# Mutations in a nanobody directed against mRNA interferase

The target is mRNA interferase: MSMSLLRRGQIVLVSFDPTVGSEARKTRPAVVVSNNAANSVAARSSQATITVLPVTSNTARVLPFQVLLPTDATGLDRDSKAQAEQVRTISVTRVIRPVGWVPAELMGAIDEALRVHLSL

The starting nanobody, numbered sequentially rather than by an antibody scheme, is: EVQLLESGGGEVQPGGSLRLSCAASGFTYSNYNDSWYRQAPGKQREWVSHIASDGSKSYAESVKGRFTISRDNAKNTLYLQMSSLRAEDTAVYYCARVGFALGIITEVWGQGTLVTVKP

Predicted complex (target, then binder):
């Protein structure tokens, strides 16, 4: 048995809805980016939502609104990237399990990727 | 203490069926999600199926249409009905429960049950 907090910077495995058309539902890691007050509420209610950045292992090109996530720093099984351009809200029922953490020094890059994408 | 115990693994011919069970004990959580995973020799553990606290279900593409996840909350037991089994389904199958309480994610794993699909 292991325990962790549901907090900003956590990496979780998520079951995402199918995209347009007949595509099957896909599971991908995602970085929690919602604030921790909201995350604490979500941890207590199956009807609550959190905000996440999907993660992909396709790292051939890393754009300014994306952040490289090394396997050895995060607990991911492969080098990956967070995609701020795909930021979305999910129900907490979509969270399958914890995977790892984005180190504090990389969370600044996550913040900047969001600012770039969202023009904040 | 929270525990998960898998059963129902064994040897089966291609095209055969098995039903895996995962008995949960020591749980007092009201908000939890359950999953099946599998690990073939020499490979990484992979997600197979998930049933959320609201009963919604999802499946890996490789098993969709052949496997069915279910849960009997009165018996605190998770199931995986496997049919049309193939050689590539040979693996140790694990159940896992993720509970959400008080800002904490709690993750519990079973020890696994071996499924072998013989040629």
């Amino acid at each position: 048995m292991s325990m962790s907090l549901l907090r900003r910077g956590q990496i979780v495995l998520v079951s995402f809805d199918p995209t347009v058309g007949s595509e099957a539902r896909k599971t991908r890691p995602a970085v929690v980016v919602s604030n921790n007050a909201a995350n604490s509420v979500a941890a207590r209610s199956s009807q609550a939502t959190i905000t996440v950045l999907p993660v992909t292992s396709n790292t051939a090109r890393v754009l300014p609104f994306q952040v490289l996530l090394p396997t050895d720093a995060t607990g991911l099984d492969r080098d990956s990237k967070a995609q701020a351009e795909q930021v979305r809200t999910i129900s907490v029922t979509r969270v399958i399990r914890p995977v790892g953490w984005v180190p504090a020094e990389l969370m600044g890059a996550i913040d900047e990727a969001l600012r770039v994408h969202l023009s904040l | 203490e929270v525990q998960l115990l898998e059963s129902g693994g064994g040897e089966v011919q291609p095209g055969g069926s098995l039903r895996l069970s995962c008995a949960a004990s020591g749980f007092t959580y009201s908000n939890y999600n359950d999953s099946w995973y599998r690990q073939a020799p020499g490979k990484q553990r992979e997600w197979v199926s998930h049933i959320a606290s609201d009963g919604s279900k999802s499946y890996a593409e490789s098993v969709k249409g052949r496997f069915t996840i279910s849960r009997d909350n009165a018996k605190n037991t998770l199931y995986l009905q496997m049919s049309s089994l193939r050689a590539e389904d040979t693996a140790v199958y694990y159940c896992a429960r993720v509970g959400f309480a008080l800002g904490i994610i709690t993750e519990v794993w079973g020890q696994g049950t071996l499924v072998t699909v013989k040629p």

All structures and effects on binding described here are computed predictions, and none has been measured.

## Trial 1: Ser35Trp

Ser35Trp enlarges a CDR1 residue that only grazes the target's Ile96. In predicted binding, the variant is severely impaired relative to the starting design, which remains the reference, the best design so far. The variant cannot be placed on the target with confidence. A plausible reason is that the space around the small serine cannot hold an indole ring.

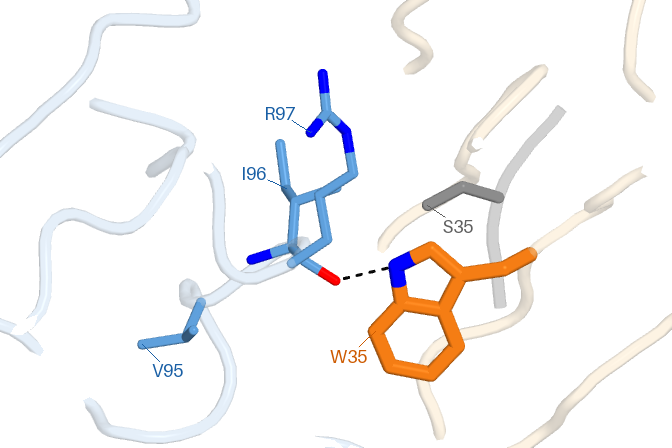
Ser35Trp, with the old side chain in gray, the new one in orange, and target residues Val95, Ile96 and Arg97 in blue. In every panel, a dashed line is a polar contact in that particular model; the text counts only contacts that most of the models share.

## Trial 2: Ile104Leu

In CDR3, Ile104 rests against the target's Met3. Should Ile104Leu be made, recognition of the target is expected to improve, and this variant becomes the reference. The leucine lies against the target's Leu5. Both side chains are hydrophobic and equal in size, so the gain probably comes from shape: moving the branch away from the backbone may suit the target's N-terminal segment better.

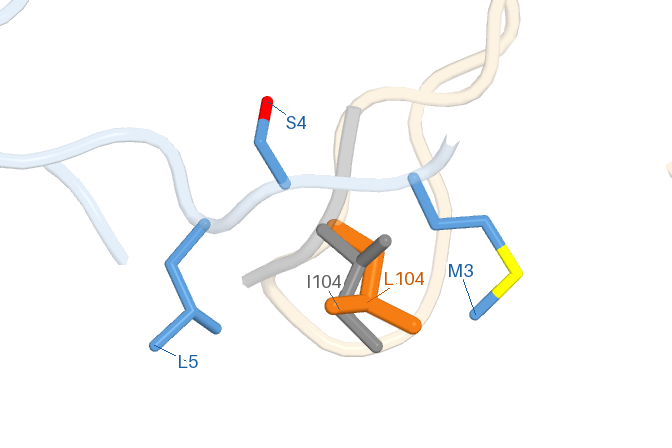
Ile104Leu beside target residues Met3, Ser4 and Leu5.

## Trial 3: Asn33Leu

Asn33Leu replaces a CDR1 residue that forms a hydrogen bond to the backbone of the target's Val95. Modelled binding after the mutation is much weaker, and no reliable arrangement of the complex emerges. Leucine is close to asparagine in size, but its side chain cannot form hydrogen bonds, which may leave a polar backbone group buried without a partner.

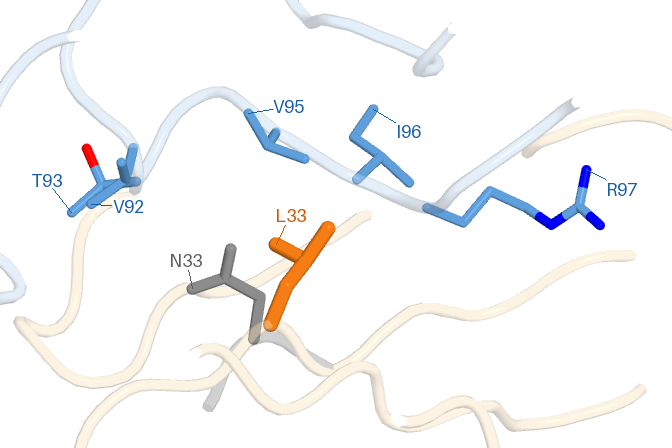
Asn33Leu, laid onto the reference's pose, near target residues Val92, Thr93, Val95, Ile96 and Arg97.

## Trial 4: Ala52Val

Ala52Val adds bulk to a CDR2 residue that sits against the target's Thr93. Versus the reference, the variant is predicted to bind worse, and alanine is kept.

The valine only brushes Thr93 and Arg94 of the target. The binder gains a contact from His50 to target Ser15 and a salt bridge from Asp54 to target Arg94, but its Val2, Ile105 and Glu107 lose their packing against target Met1, Pro98 and Arg97, respectively. The branched side chain may nudge the nanobody so that CDR2 gains contacts at the expense of CDR3.

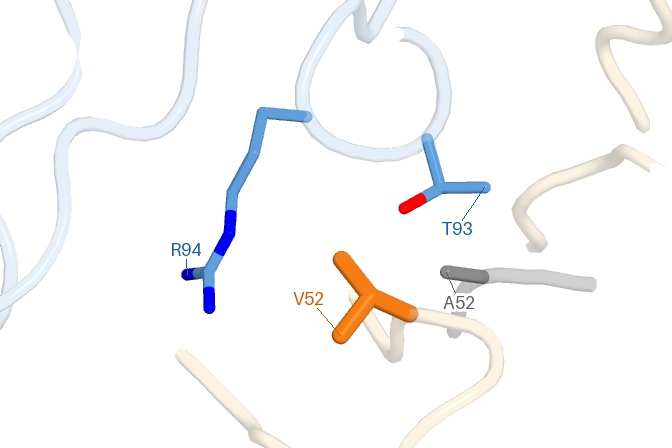
Ala52Val with target residues Thr93 and Arg94.

## Trial 5: Ala101Trp

Ala101 of CDR3 makes only glancing contact with the target's Ala43. With Ala101Trp introduced, predicted affinity holds roughly steady, and the mutation is not carried forward.

Tryptophan likewise just skims Ala43. The binder's Trp47 gains contact with target Leu13, while packing is lost between binder Val2 and target Met1 and between binder Glu107 and target Arg97. The ring probably finds room here but little surface to cover.

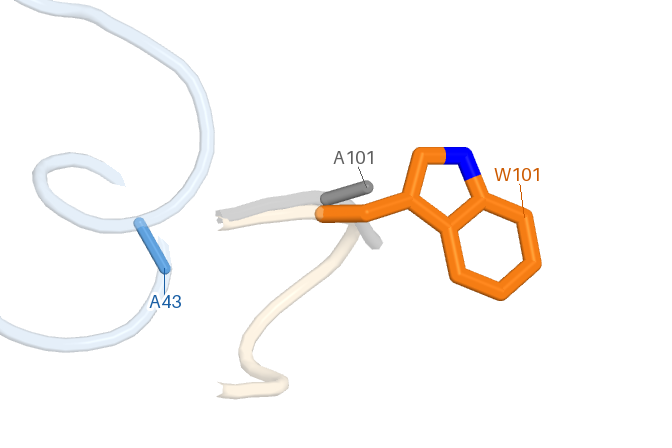
Ala101Trp next to target residue Ala43.

## Trial 6: Asn33Ile

Asn33Ile puts a β-branched hydrocarbon in place of the CDR1 amide that bonds to the backbone of target Val95. The computed verdict is greatly worsened binding, with no dependable placement on the target. As with leucine, the likely cause is a lost hydrogen bond that added hydrophobic surface does not repay.

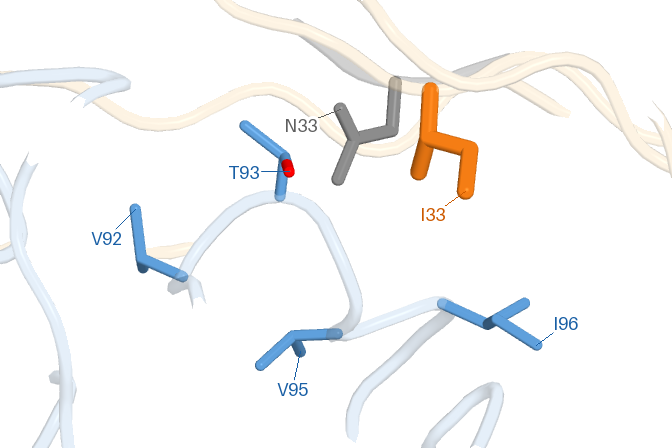
Asn33Ile among target residues Val92, Thr93, Val95 and Ile96.

## Trial 7: Asn33Asp

Asn33Asp preserves the shape of the binder residue bonded to the target's Val95 backbone, but turns its amide into a carboxylate. In terms of predicted binding, the variant is heavily impaired, and its position on the target is uncertain. Aspartate ordinarily accepts hydrogen bonds without donating them, and its charge is costly to bury. This suggests that the site needs a neutral donor, perhaps for a backbone carbonyl, and that polarity alone is insufficient.

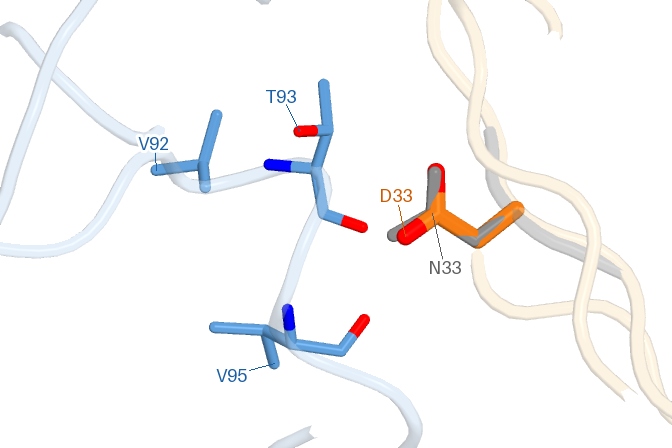
Asn33Asp, superimposed on the reference's pose, with target residues Val92, Thr93 and Val95.

## Trial 8: His50Ile

His50 in CDR2 leans on the target's Ile96. If His50Ile is made, recognition of the target is predicted to deteriorate, so the reference stands.

Isoleucine still meets Ile96, but the binder's Glu107 loses its salt bridge to target Arg97, and binder Glu1 replaces Val2 against target Met1. A β-branched, nonpolar residue may alter how the nanobody sits, at the cost of a charge pair elsewhere.

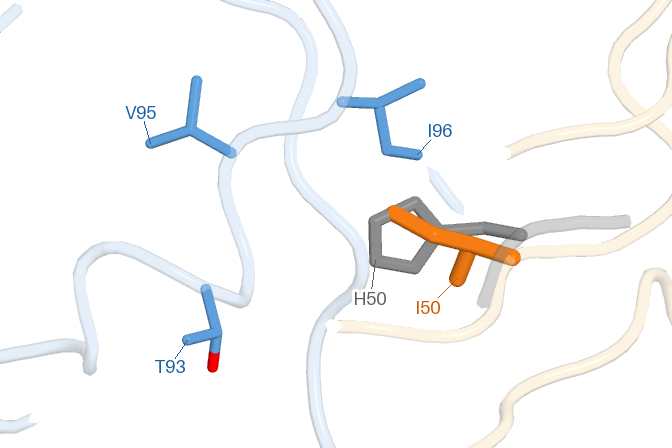
His50Ile alongside target residues Thr93, Val95 and Ile96.

## Trial 9: Val98Arg

Val98Arg changes a CDR3 residue nestled against the target's Arg97 and Pro98. Binding after this mutation is computed to be far weaker, and the complex has no trustworthy geometry. A long, positively charged side chain probably crowds a space suited to valine and may also repel the target's arginine.

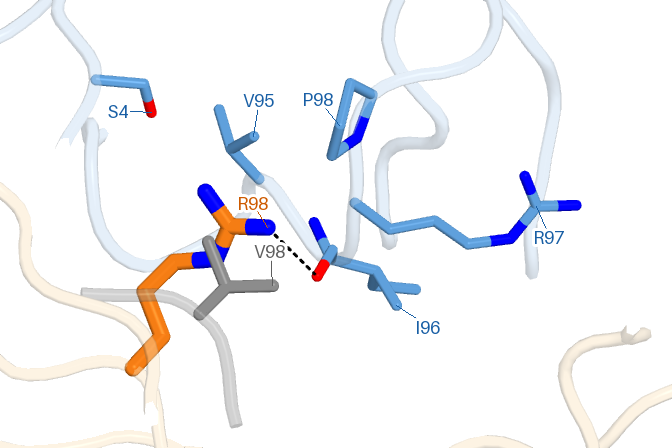
Val98Arg with target residues Ser4 and Val95 to Pro98.

## Trial 10: Ile105Val

Ile105Val shortens a CDR3 residue that shares a backbone hydrogen bond with the target's Ser4 and packs against its Leu6 and Pro98. Compared with the reference, the variant is expected to bind less well.

Valine keeps the Ser4 bond and the Leu6 contact but no longer reaches Pro98, and the salt bridge from binder Glu107 to target Arg97 disappears. Isoleucine's extra carbon seems to help CDR3 span two parts of the target that lie far apart in sequence.

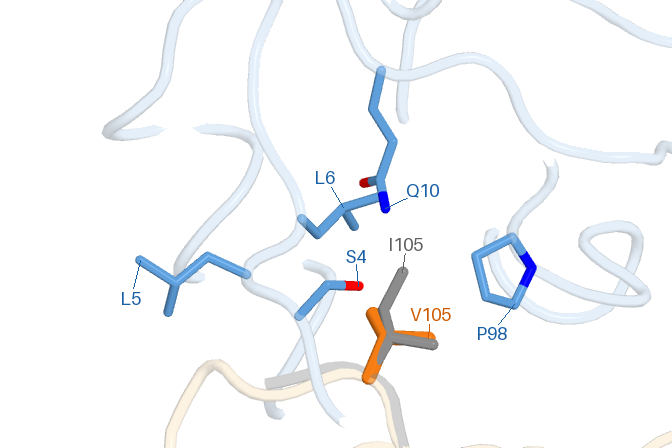
Ile105Val near target residues Ser4, Leu5, Leu6, Gln10 and Pro98.

## Trial 11: Glu107Arg

Glu107 in CDR3 pairs backbone to backbone with the target's Ser2, lies against its Arg97 and Pro98, and forms a salt bridge with that arginine. With Glu107Arg introduced, predicted affinity falls sharply, and no convincing bound structure is found. Reversing the charge presumably turns attraction to Arg97 into repulsion.

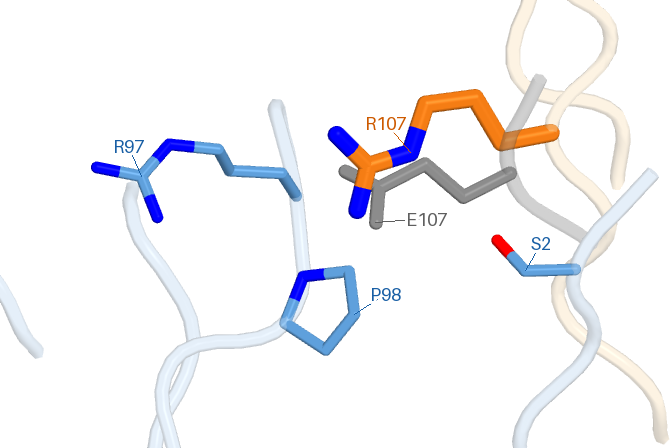
Glu107Arg beside target residues Ser2, Arg97 and Pro98.

## Trial 12: Thr106Ile

Thr106Ile alters a CDR3 residue that, in the current reference, contacts the target's Met3. The modelled verdict is improved binding, and the mutation joins Ile104Leu in the reference.

Isoleucine settles against the target's Met1, although binder Ala52 and Glu107 lose their packing against target Thr93 and Arg97, respectively. It retains threonine's β-branching, which favors an extended backbone, and its wholly nonpolar surface is probably a better partner for methionine.

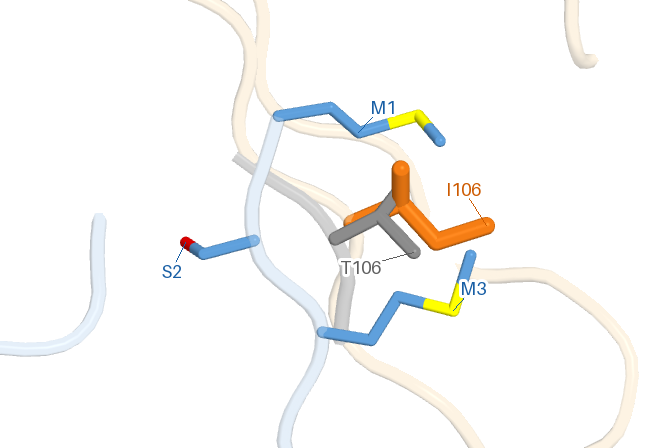
Thr106Ile with target residues Met1, Ser2 and Met3.

## Trial 13: Asn33Phe

The binder's Asn33 now forms hydrogen bonds to the backbones of target Val95 and Ile96 and also rests against Ile96. Asn33Phe substitutes an aromatic ring, and the variant's predicted binding is badly impaired. Its contacts cannot be assigned with confidence. Like leucine, isoleucine and aspartate, phenylalanine lacks a side-chain donor, the simplest explanation for all four results, and its bulk may add a clash.

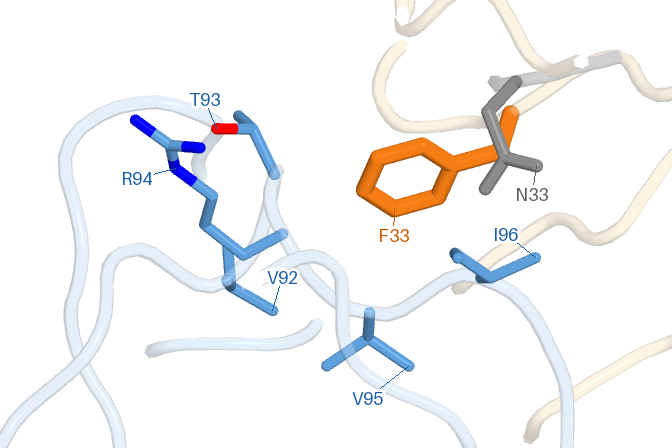
Asn33Phe and the target stretch from Val92 to Ile96.

## Trial 14: His50Asn

His50Asn exchanges the CDR2 imidazole lying against target Ile96 for a smaller amide. Should this mutation be made, recognition is predicted to improve, and it is added to the reference.

Asparagine also packs against Ile96, and no contacts change elsewhere, so the contacts do not explain the gain. Given the result with isoleucine, a compact polar residue may simply be easier to accommodate here.

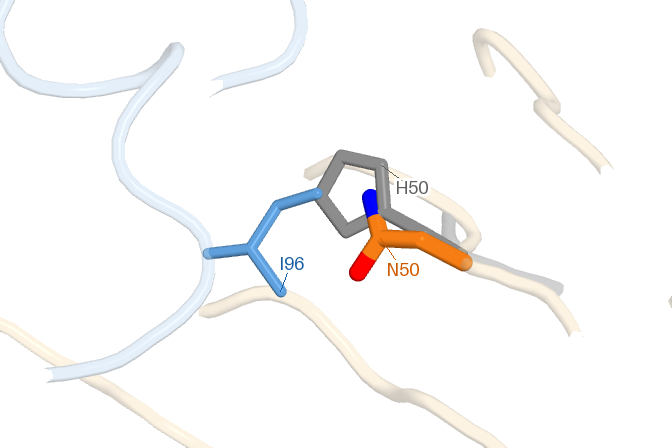
His50Asn next to target residue Ile96.

## Trial 15: Lys57Trp

Lys57Trp changes a CDR2 residue with no consistent contact with the target. Predicted binding afterwards is much weaker, and lysine stays.

The tryptophan scarcely reaches the target's Ser15. Binder Asn31 gains a hydrogen bond to the backbone of target Ser45 and a contact with target Thr93, while binder Asn33 trades its bond to the target's Ile96 backbone for one to that of Thr93. The binder's Val2 and Gln44 separate from target Met1 and Asp77, respectively. These scattered changes suggest that the whole nanobody shifts into a less favorable position.

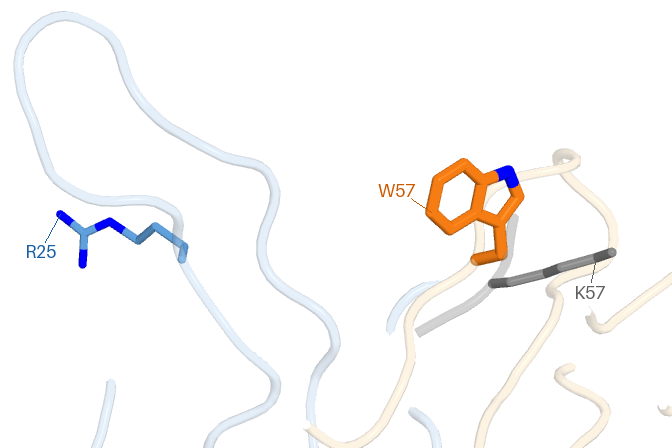
Lys57Trp shown with target residue Arg25.

## Trial 16: Ile106Leu

Ile106Leu moves the branch point of the CDR3 side chain that covers the target's Met1. Against the reference, the variant is computed to bind worse, so isoleucine is retained.

Leucine contacts target Met3 instead. The binder's Val2 also leaves Met1, and its Asn33 loses both the hydrogen bond and the packing with target Ile96. Hydrophobicity alone therefore seems insufficient at position 106, where β-branching may help direct the side chain toward Met1. The same exchange is favorable at position 104, which shows how local such preferences are.

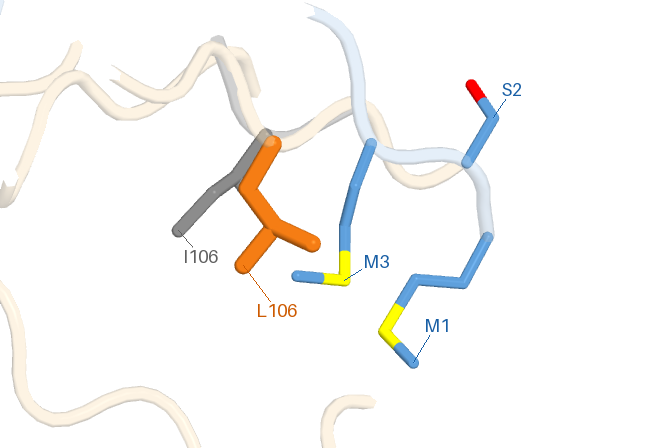
Ile106Leu alongside target residues Met1, Ser2 and Met3.

## His50Asn, Ile104Leu and Thr106Ile together

The best design overall carries these three mutations. It is predicted to bind far better than the starting nanobody, and its interface is modelled with confidence.

Its sequence is: EVQLLESGGGEVQPGGSLRLSCAASGFTYSNYNDSWYRQAPGKQREWVSNIASDGSKSYAESVKGRFTISRDNAKNTLYLQMSSLRAEDTAVYYCARVGFALGLIIEVWGQGTLVTVKP

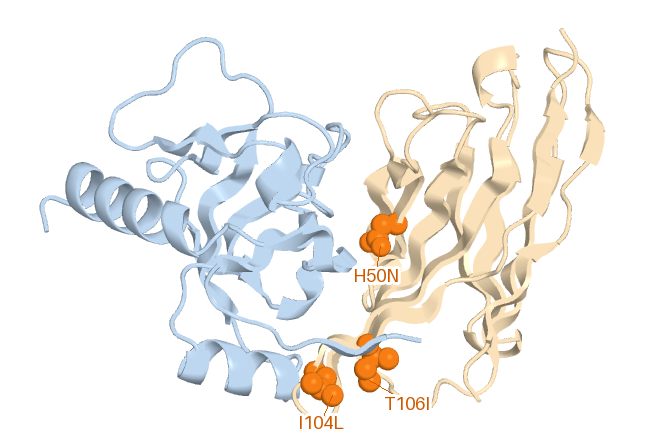
The whole final complex, with the target in pale blue, the binder in pale orange, and the side chains of Asn50, Leu104 and Ile106 as orange spheres.

The predictions favor a CDR3 that runs along the target's N-terminal segment, with backbone hydrogen bonds from binder Ile105 and Glu107 to target Ser4 and Ser2. Its hydrophobic side chains need particular shapes: leucine at 104 against target Met3 and Leu5, isoleucine at 105 reaching both Leu6 and Pro98, and isoleucine at 106 against Met1.

Along the target's Val95 to Pro98, they favor asparagine at binder position 33 to bond with the backbone, a compact polar asparagine at 50 beside Ile96, valine at 98, and glutamate at 107 to pair with Arg97. The binder's Tyr37 and Trp109 also contact that arginine, and its Phe100 lies against target Ala43, Val92 and Val95, although no trial tests these aromatic residues.

The predictions disfavor hydrophobic or acidic replacements for binder Asn33, positive charge at 98 or 107, isoleucine at 50, a shorter side chain at 105, and added bulk at 35, 52 or 57. They give no reward for tryptophan at the sparsely contacting positions tried, favoring instead modest changes of shape and polarity that preserve the hydrogen bonds to the target's backbone and the salt bridge to its Arg97.